Antibody Fv design against bacterial ribosomal protein bS6

The target is the bacterial small ribosomal subunit protein bS6: MAKVTANYEVVYIVDPAQGEESIAAMVAKFKALAEQHGSAVEVEEWGARKLAYPINYKNDGYYVLMTFTSGPEFPKELDRVLGITEGVMRSMIVCKGE

Starting Fv: VH: QVQLVQSGAEVKKPGASVKVSCKASGYTFTEYIMNWVRQATGQGLEWMGWMAPENGDTGYAQKFQGRVTMTRNTSISTAYMELSSLRSEDTAVYYCARSDFPFVPILLFSFDVWGQGTTVTVSS VL: QSVLTQPPSVSAAPGQKVTISCSGSSSNTRSYPVYWYQQLPGTAPKLLIYSTKRRPSGIPDRFSGSKSGTSATLGITGLQTGDEADYYCGTEEQTEEATAVFGGGTKLTVL

Computed backbone of the complex, before any changes:
Amino acid sequence: MAKVTANYEVVYIVDPAQGEESIAAMVAKFKALAEQHGSAVEVEEWGARKLAYPINYKNDGYYVLMTFTSGPEFPKELDRVLGITEGVMRSMIVCKGE
Amino acid sequence: QVQLVQSGAEVKKPGASVKVSCKASGYTFTEYIMNWVRQATGQGLEWMGWMAPENGDTGYAQKFQGRVTMTRNTSISTAYMELSSLRSEDTAVYYCARSDFPFVPILLFSFDVWGQGTTVTVSS
Amino acid sequence: QSVLTQPPSVSAAPGQKVTISCSGSSSNTRSYPVYWYQQLPGTAPKLLIYSTKRRPSGIPDRFSGSKSGTSATLGITGLQTGDEADYYCGTEEQTEEATAVFGGGTKLTVL
């Protein structure tokens, strides 16, 4: 059978100008979303880091790694939500296998 | 399948320049940051800099600023590292190494694919 | 001298457990993810651990990573003669520019 669940990693970059409280709220929001739709959710905040080139004239982004196990539909929903969330500068989700 | 293949060994005299190539295959070349790392005989790894193939932007380790140039030709999926004003201390194996995550401009320093290495020997 | 400090060598018998330390500072290992590379003799480095504790596909779970304060640790259990290699930790610094930094390497001998 094709895989029902897999391990995923998302790295998303938040505009650091939002401030610590807004960033924390955003991180908690995506963590809760992953917990609702998957399991084994872990978050690592990598903090402010340089970008290879600017996004919206910003040279830094606040990097967050989140890892989780889910079926294939949740990464699609997560990608959509990240893409429409104000303050998320960039994101990517990678399947790390089963 | 994902592979980085580097140009062959070079022997140079002090004061010369060397240009090492690194041809990528099995992935979308412009989506990943390329890094260069060297290793002198019996020594550890030394990071030299990164290059974003998408637009050619670079960031060099301060030790190499002014002597290193990292470039690419996206039409042939090839990255280049040129080191000028060579000294005997530059004798090393030079590696290209791809950053772990796609989608520049994300700048990460975990390198999941390495080239086989190019030995550069600088001797009089 | 390298920015990250590793013991120059460690040794253990086949089947045993070994740990390799990587000591940094608040400006690197404490603040940023740690990576581990294995370099078998005559070959390019190979990524073993990224994001401090995570394994790429194909790396067996007998390799593990952790970090406490400014110090990171690579653990290897069930040692095999094929594990004899040099092991490097790496991380980054984000001062004025983002830079990668490596440890000096640890030679693992399997006796």

All structures and outcomes here are computed rather than measured, with binding predicted from a model's score for the interface.

1. H:L108R/H:F109Y is inferior to the start by the score (H: and L: mark the binder's heavy and light chains, target residues have no prefix, and each chain is numbered sequentially). In CDR-H3, H:L108 originally rests against W46, while H:F109 has no consistent target partner. The mutant cannot be placed reliably, so its contacts are unknown, though a charged arginine may be a poor substitute for leucine beside the tryptophan.

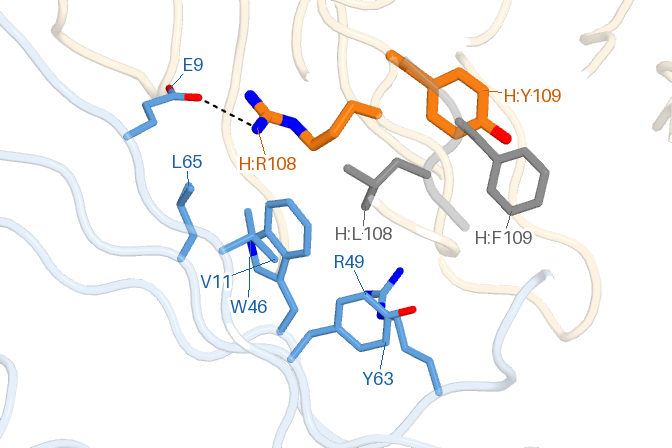
H:L108R/H:F109Y near W46, R49 and Y63, with old side chains gray, new ones orange and target residues blue. Throughout, dashed lines are the polar contacts of just the one model drawn; the text counts only contacts that most of the models share.

2. With H:I33T/H:L107Y, predicted affinity falls. H:I33 in CDR-H1 only grazes A52, whereas H:L107 in CDR-H3 lies against L51 and A52 and makes a backbone hydrogen bond to R49. Tyrosine might be too bulky there, but the model gives no dependable binding geometry to check this against.

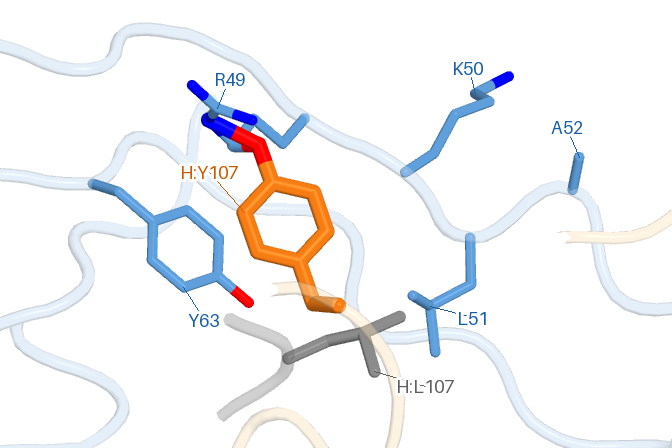
H:L107Y beside the target stretch from R49 to A52.

3. H:I106N/L:R54Q is also inferior by the score, so the starting design stays. H:I106 provides hydrophobic contact with I13 and Y63, and L:R54 in CDR-L2 forms salt bridges to E42 and E44 and a hydrogen bond to T67. The mutant's placement is uncertain, and losing either the nonpolar side chain or the positive charge could be responsible.

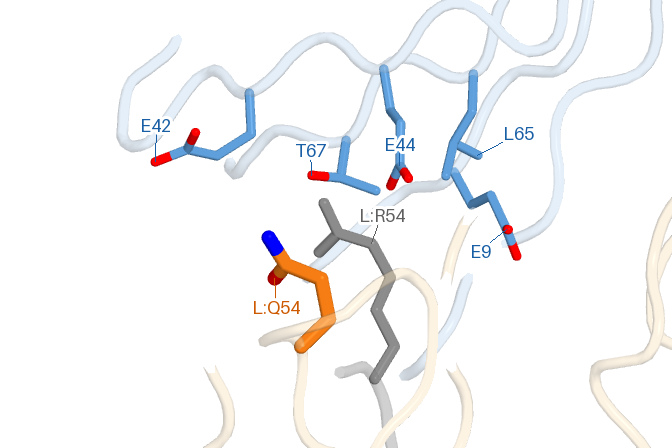
L:R54Q with E42, E44 and T67.

4. Predicted affinity rises with L:S51F/L:R54Y, which becomes the best design so far. At L:51 in CDR-L2, serine's hydrogen bond to E44 gives way to a phenyl ring against E9, W46 and L65. L:Y54 gives up arginine's salt bridges but hydrogen-bonds to E42 and T67, still leaning on the latter. Added nonpolar burial plausibly outweighs the lost charge pairs, although neither replacement is tested alone.

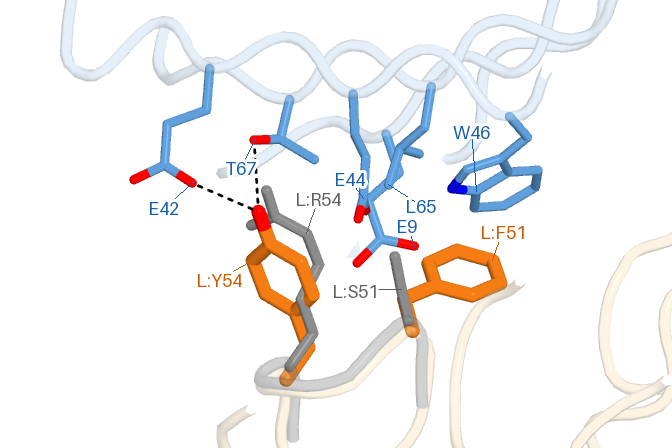
L:S51F/L:R54Y among E42, E44, W46, L65 and T67.

5. H:F101Y/L:P33I is superior by the score and is carried forward. The ring at H:101 in CDR-H3 stays on V11, M92 and V94, and tyrosine adds a hydrogen bond to E9, suiting a hydrophobic patch with an acidic edge. In CDR-L1, L:I33 keeps proline's contact with W46 and also reaches R49. Elsewhere, L:K67 gains a salt bridge to E44, while H:L107 loses its backbone bond to R49. Either replacement could supply the gain.

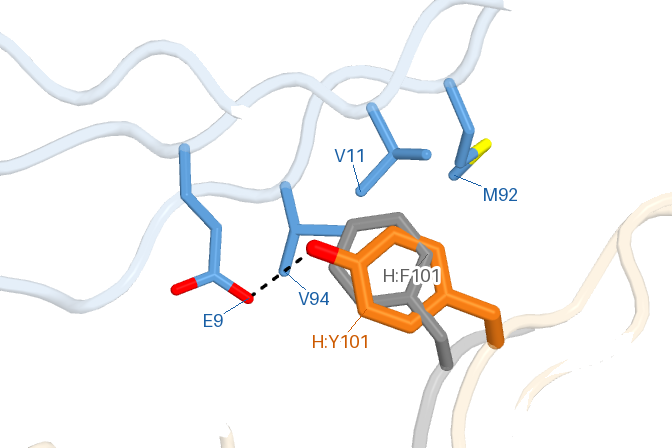
H:F101Y with E9, V11, M92 and V94.

6. For H:Y101F/L:Y50R, predicted affinity falls. Phenylalanine keeps the hydrophobic contacts but cannot hydrogen-bond to E9. Framework residue L:Y50 bonds to both E9 and K96, whereas arginine pairs with E9 but brings its positive charge close to K96. A neutral hydroxyl probably serves these oppositely charged neighbours better.

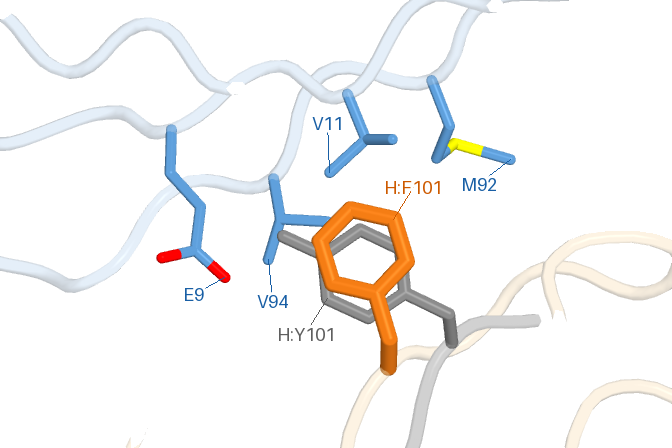
H:Y101F beside E9, V11, M92 and V94.

7. H:V104F/L:Y54D is inferior by the score. H:V104 in CDR-H3 touches Y53, while the larger phenylalanine reaches V11, I13, R90, S91 and M92. The binder shifts, however, and CDR-H2 loses contacts with A52 and Y53. Meanwhile, L:D54 exchanges tyrosine's contact with T67 for a negative charge near E9. Repulsion, displacement or both may outweigh the extra packing.

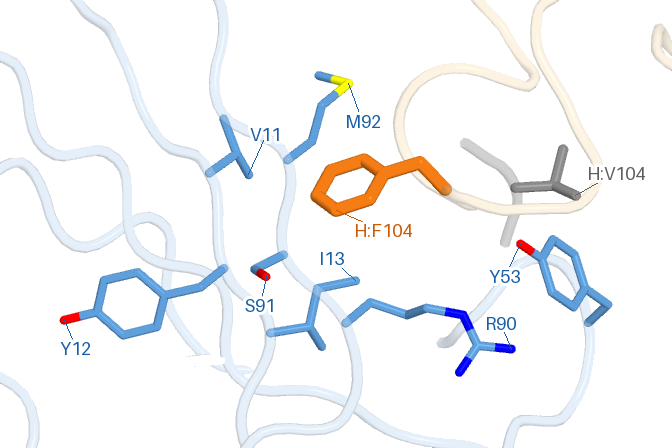
H:V104F with V11, I13, Y53, R90 and M92.

8. With L:S31Y/L:E92D, predicted affinity rises, and both replacements join the best design so far. L:Y31 in CDR-L1 preserves serine's backbone hydrogen bond to R49 and lays its ring along E45, W46 and G47. In CDR-L3, the shorter L:D92 retains the salt bridge to R49. H:V104 also gains a backbone bond to Y53. The new aromatic surface is a likely contributor, but its effect is not isolated.

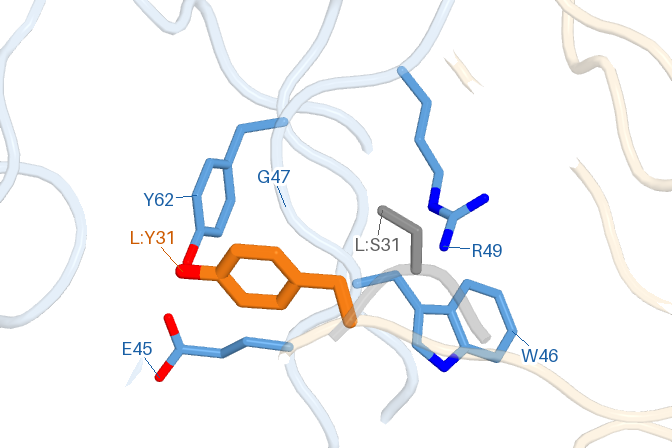
L:S31Y alongside E45, W46, G47 and R49.

9. H:L107E/L:D92E is far inferior by the score. Glutamate at H:107 still hydrogen-bonds to Y63 but abandons leucine's packing against K50, L51 and A52, and CDR-H2 loses its hold on A52 and Y53. L:E92 keeps the R49 salt bridge, as in earlier designs, so suspicion falls mainly on putting a charge at the hydrophobic H:107 site.

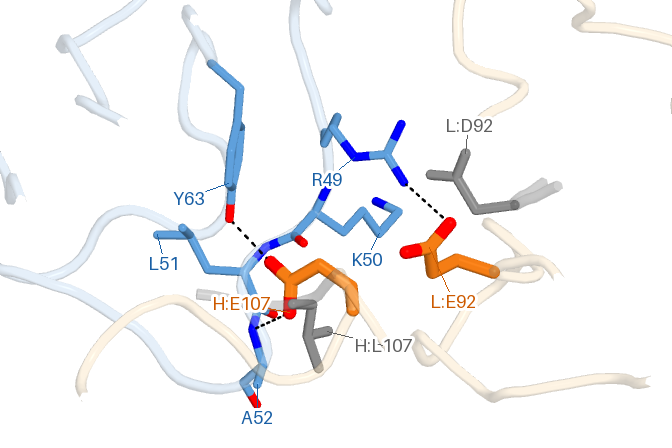
H:L107E/L:D92E with R49, K50, L51, A52 and Y63.

10. Predicted affinity falls with H:P105F/L:I33L. In CDR-H3, H:P105 nestles among A52, Y53, I55 and R90. Phenylalanine keeps the main-chain hydrogen bond with A52 and reaches I13, but no longer packs against A52 or I55, and the bonds from H:E54 and H:V104 to Y53 disappear. L:L33 touches the same residues as isoleucine, suggesting that the loss of proline's compact fit matters more.

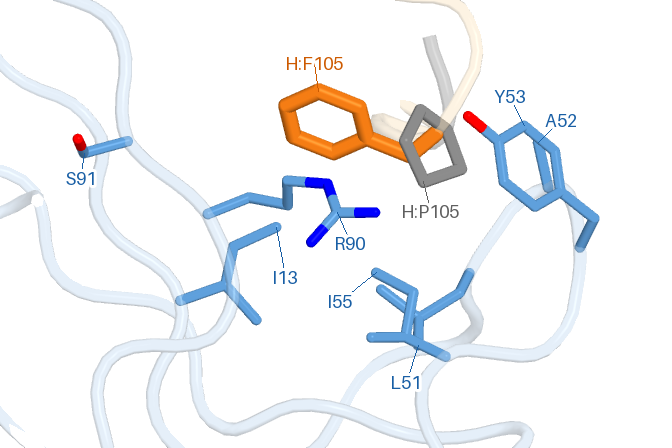
H:P105F among I13, A52, Y53, I55 and R90.

11. By the score, L:Y31R/L:I33Q is far inferior. The outgoing residues together cover E45, W46, G47 and R49. No trustworthy arrangement emerges for the mutant, so any explanation is tentative: these polar side chains may cover W46 poorly, and the new arginine could repel R49.

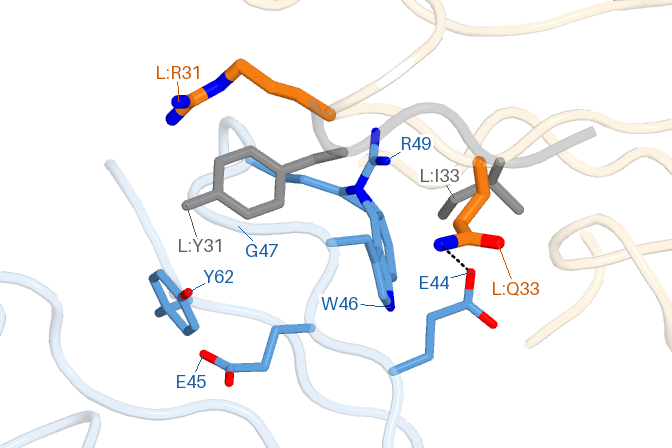
L:Y31R/L:I33Q near E45, W46, G47 and R49.

12. H:Y101H/L:Y31W makes predicted affinity fall. The smaller histidine retains only M92, losing V11, V94 and the hydrogen bond to E9. Tryptophan at L:31 finds no stable contact where tyrosine lines E45 to G47, and several heavy-chain contacts with Y53 vanish too. Being aromatic is apparently not enough to preserve the contacts at either position.

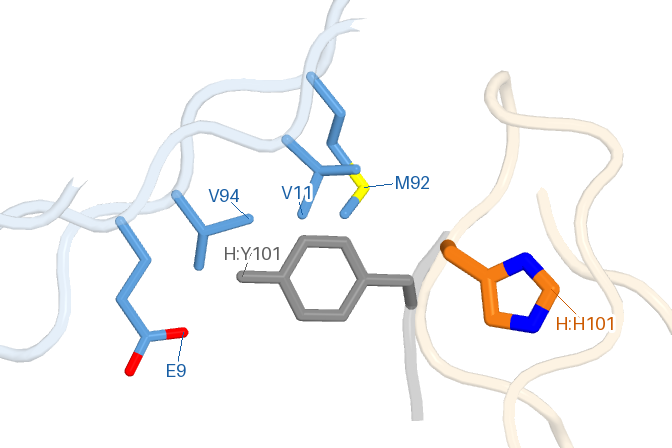
H:Y101H with E9, V11, M92 and V94.

13. H:V104Y/L:E96Q proves inferior by the score. Tyrosine still touches Y53 but lacks valine's backbone hydrogen bond to it, and H:E54 and H:N55 lose Y53 as well. L:96 in CDR-L3 merely brushes K50 before and after. As with phenylalanine in mutant 7, a large ring at H:104 may disturb the neighbouring CDR-H2 contacts.

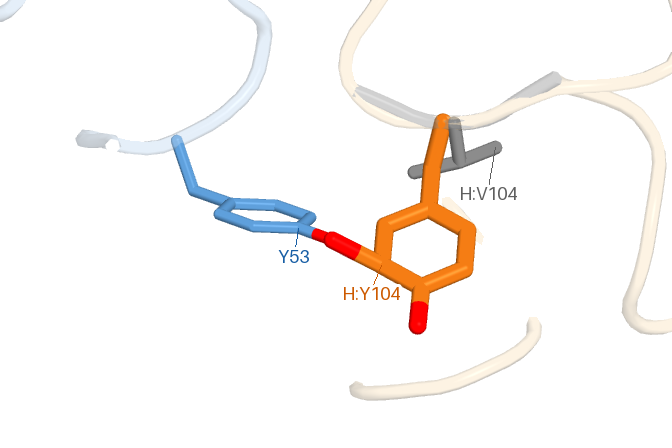
H:V104Y next to Y53.

14. Predicted affinity falls sharply with H:P102K/H:P105V. Lysine loses the contact H:P102 makes with M92, and valine at H:105 keeps only I55, forfeiting the main-chain bond with A52. The unchanged H:Y101 also lets go of E9, V11 and V94. Because proline restricts the backbone, one or both prolines may hold CDR-H3 in a shape that positions its other residues.

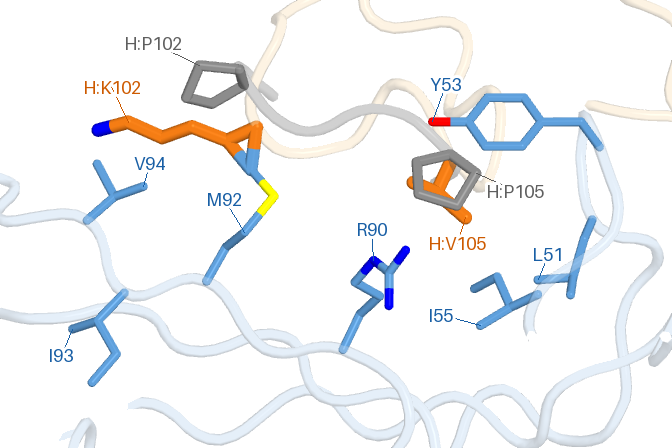
H:P102K/H:P105V with Y53, I55, R90, M92 and V94.

15. H:L108Y/L:Y54R is far inferior by the score. Leucine at H:108 sits against W46 and Y63, but tyrosine makes no lasting target contact. L:R54 recovers the salt bridges to E42 and E44 while losing T67, and CDR-H2 contacts with A52 and Y53 are lost. The restored charge pairs do not rescue this mutant, and together with mutant 1 it hints that H:108 prefers leucine.

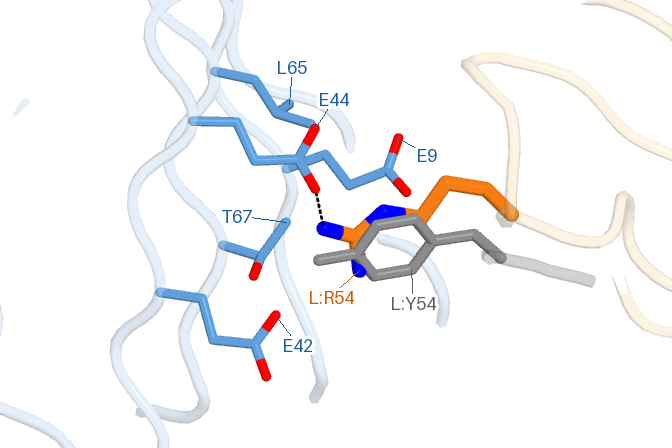
L:Y54R near E42, E44 and T67.

The overall best is mutant 8, which carries H:F101Y/L:S31Y/L:P33I/L:S51F/L:R54Y/L:E92D. It is far superior to the start by the score, and its interface is predicted with moderate confidence.

Final Fv: VH: QVQLVQSGAEVKKPGASVKVSCKASGYTFTEYIMNWVRQATGQGLEWMGWMAPENGDTGYAQKFQGRVTMTRNTSISTAYMELSSLRSEDTAVYYCARSDYPFVPILLFSFDVWGQGTTVTVSS VL: QSVLTQPPSVSAAPGQKVTISCSGSSSNTRYYIVYWYQQLPGTAPKLLIYFTKYRPSGIPDRFSGSKSGTSATLGITGLQTGDEADYYCGTDEQTEEATAVFGGGTKLTVL

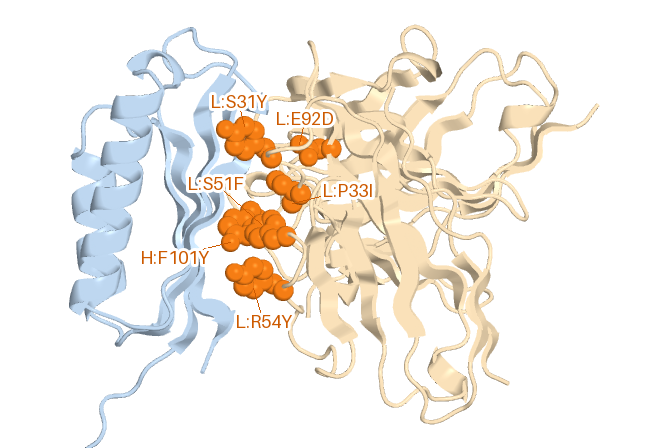
The final complex, with the target pale blue, the binder pale orange and side chains that differ from the start as orange spheres.

The predictions favor a largely hydrophobic CDR-H3, although replacements come in pairs, so individual preferences are inferred. Tyrosine at H:101 covers V11, M92 and V94 while bonding to E9. Prolines suit H:102 and H:105, and a small valine at H:104 shares Y53 with CDR-H2. Aliphatic side chains at H:106 to H:108 meet I13, L51, A52, W46 and Y63.

On the light chain, they favor surrounding W46 with L:Y31, L:I33 and L:F51, hydrogen-bonding tyrosines at L:50 and L:54, and an acidic L:92 opposite R49. They argue against charges or bulky rings in place of CDR-H3's prolines and aliphatic residues, strongly polar side chains over W46, like charges near E9 or K96, and extra local contacts gained at the cost of the CDR-H2 hold on A52 and Y53.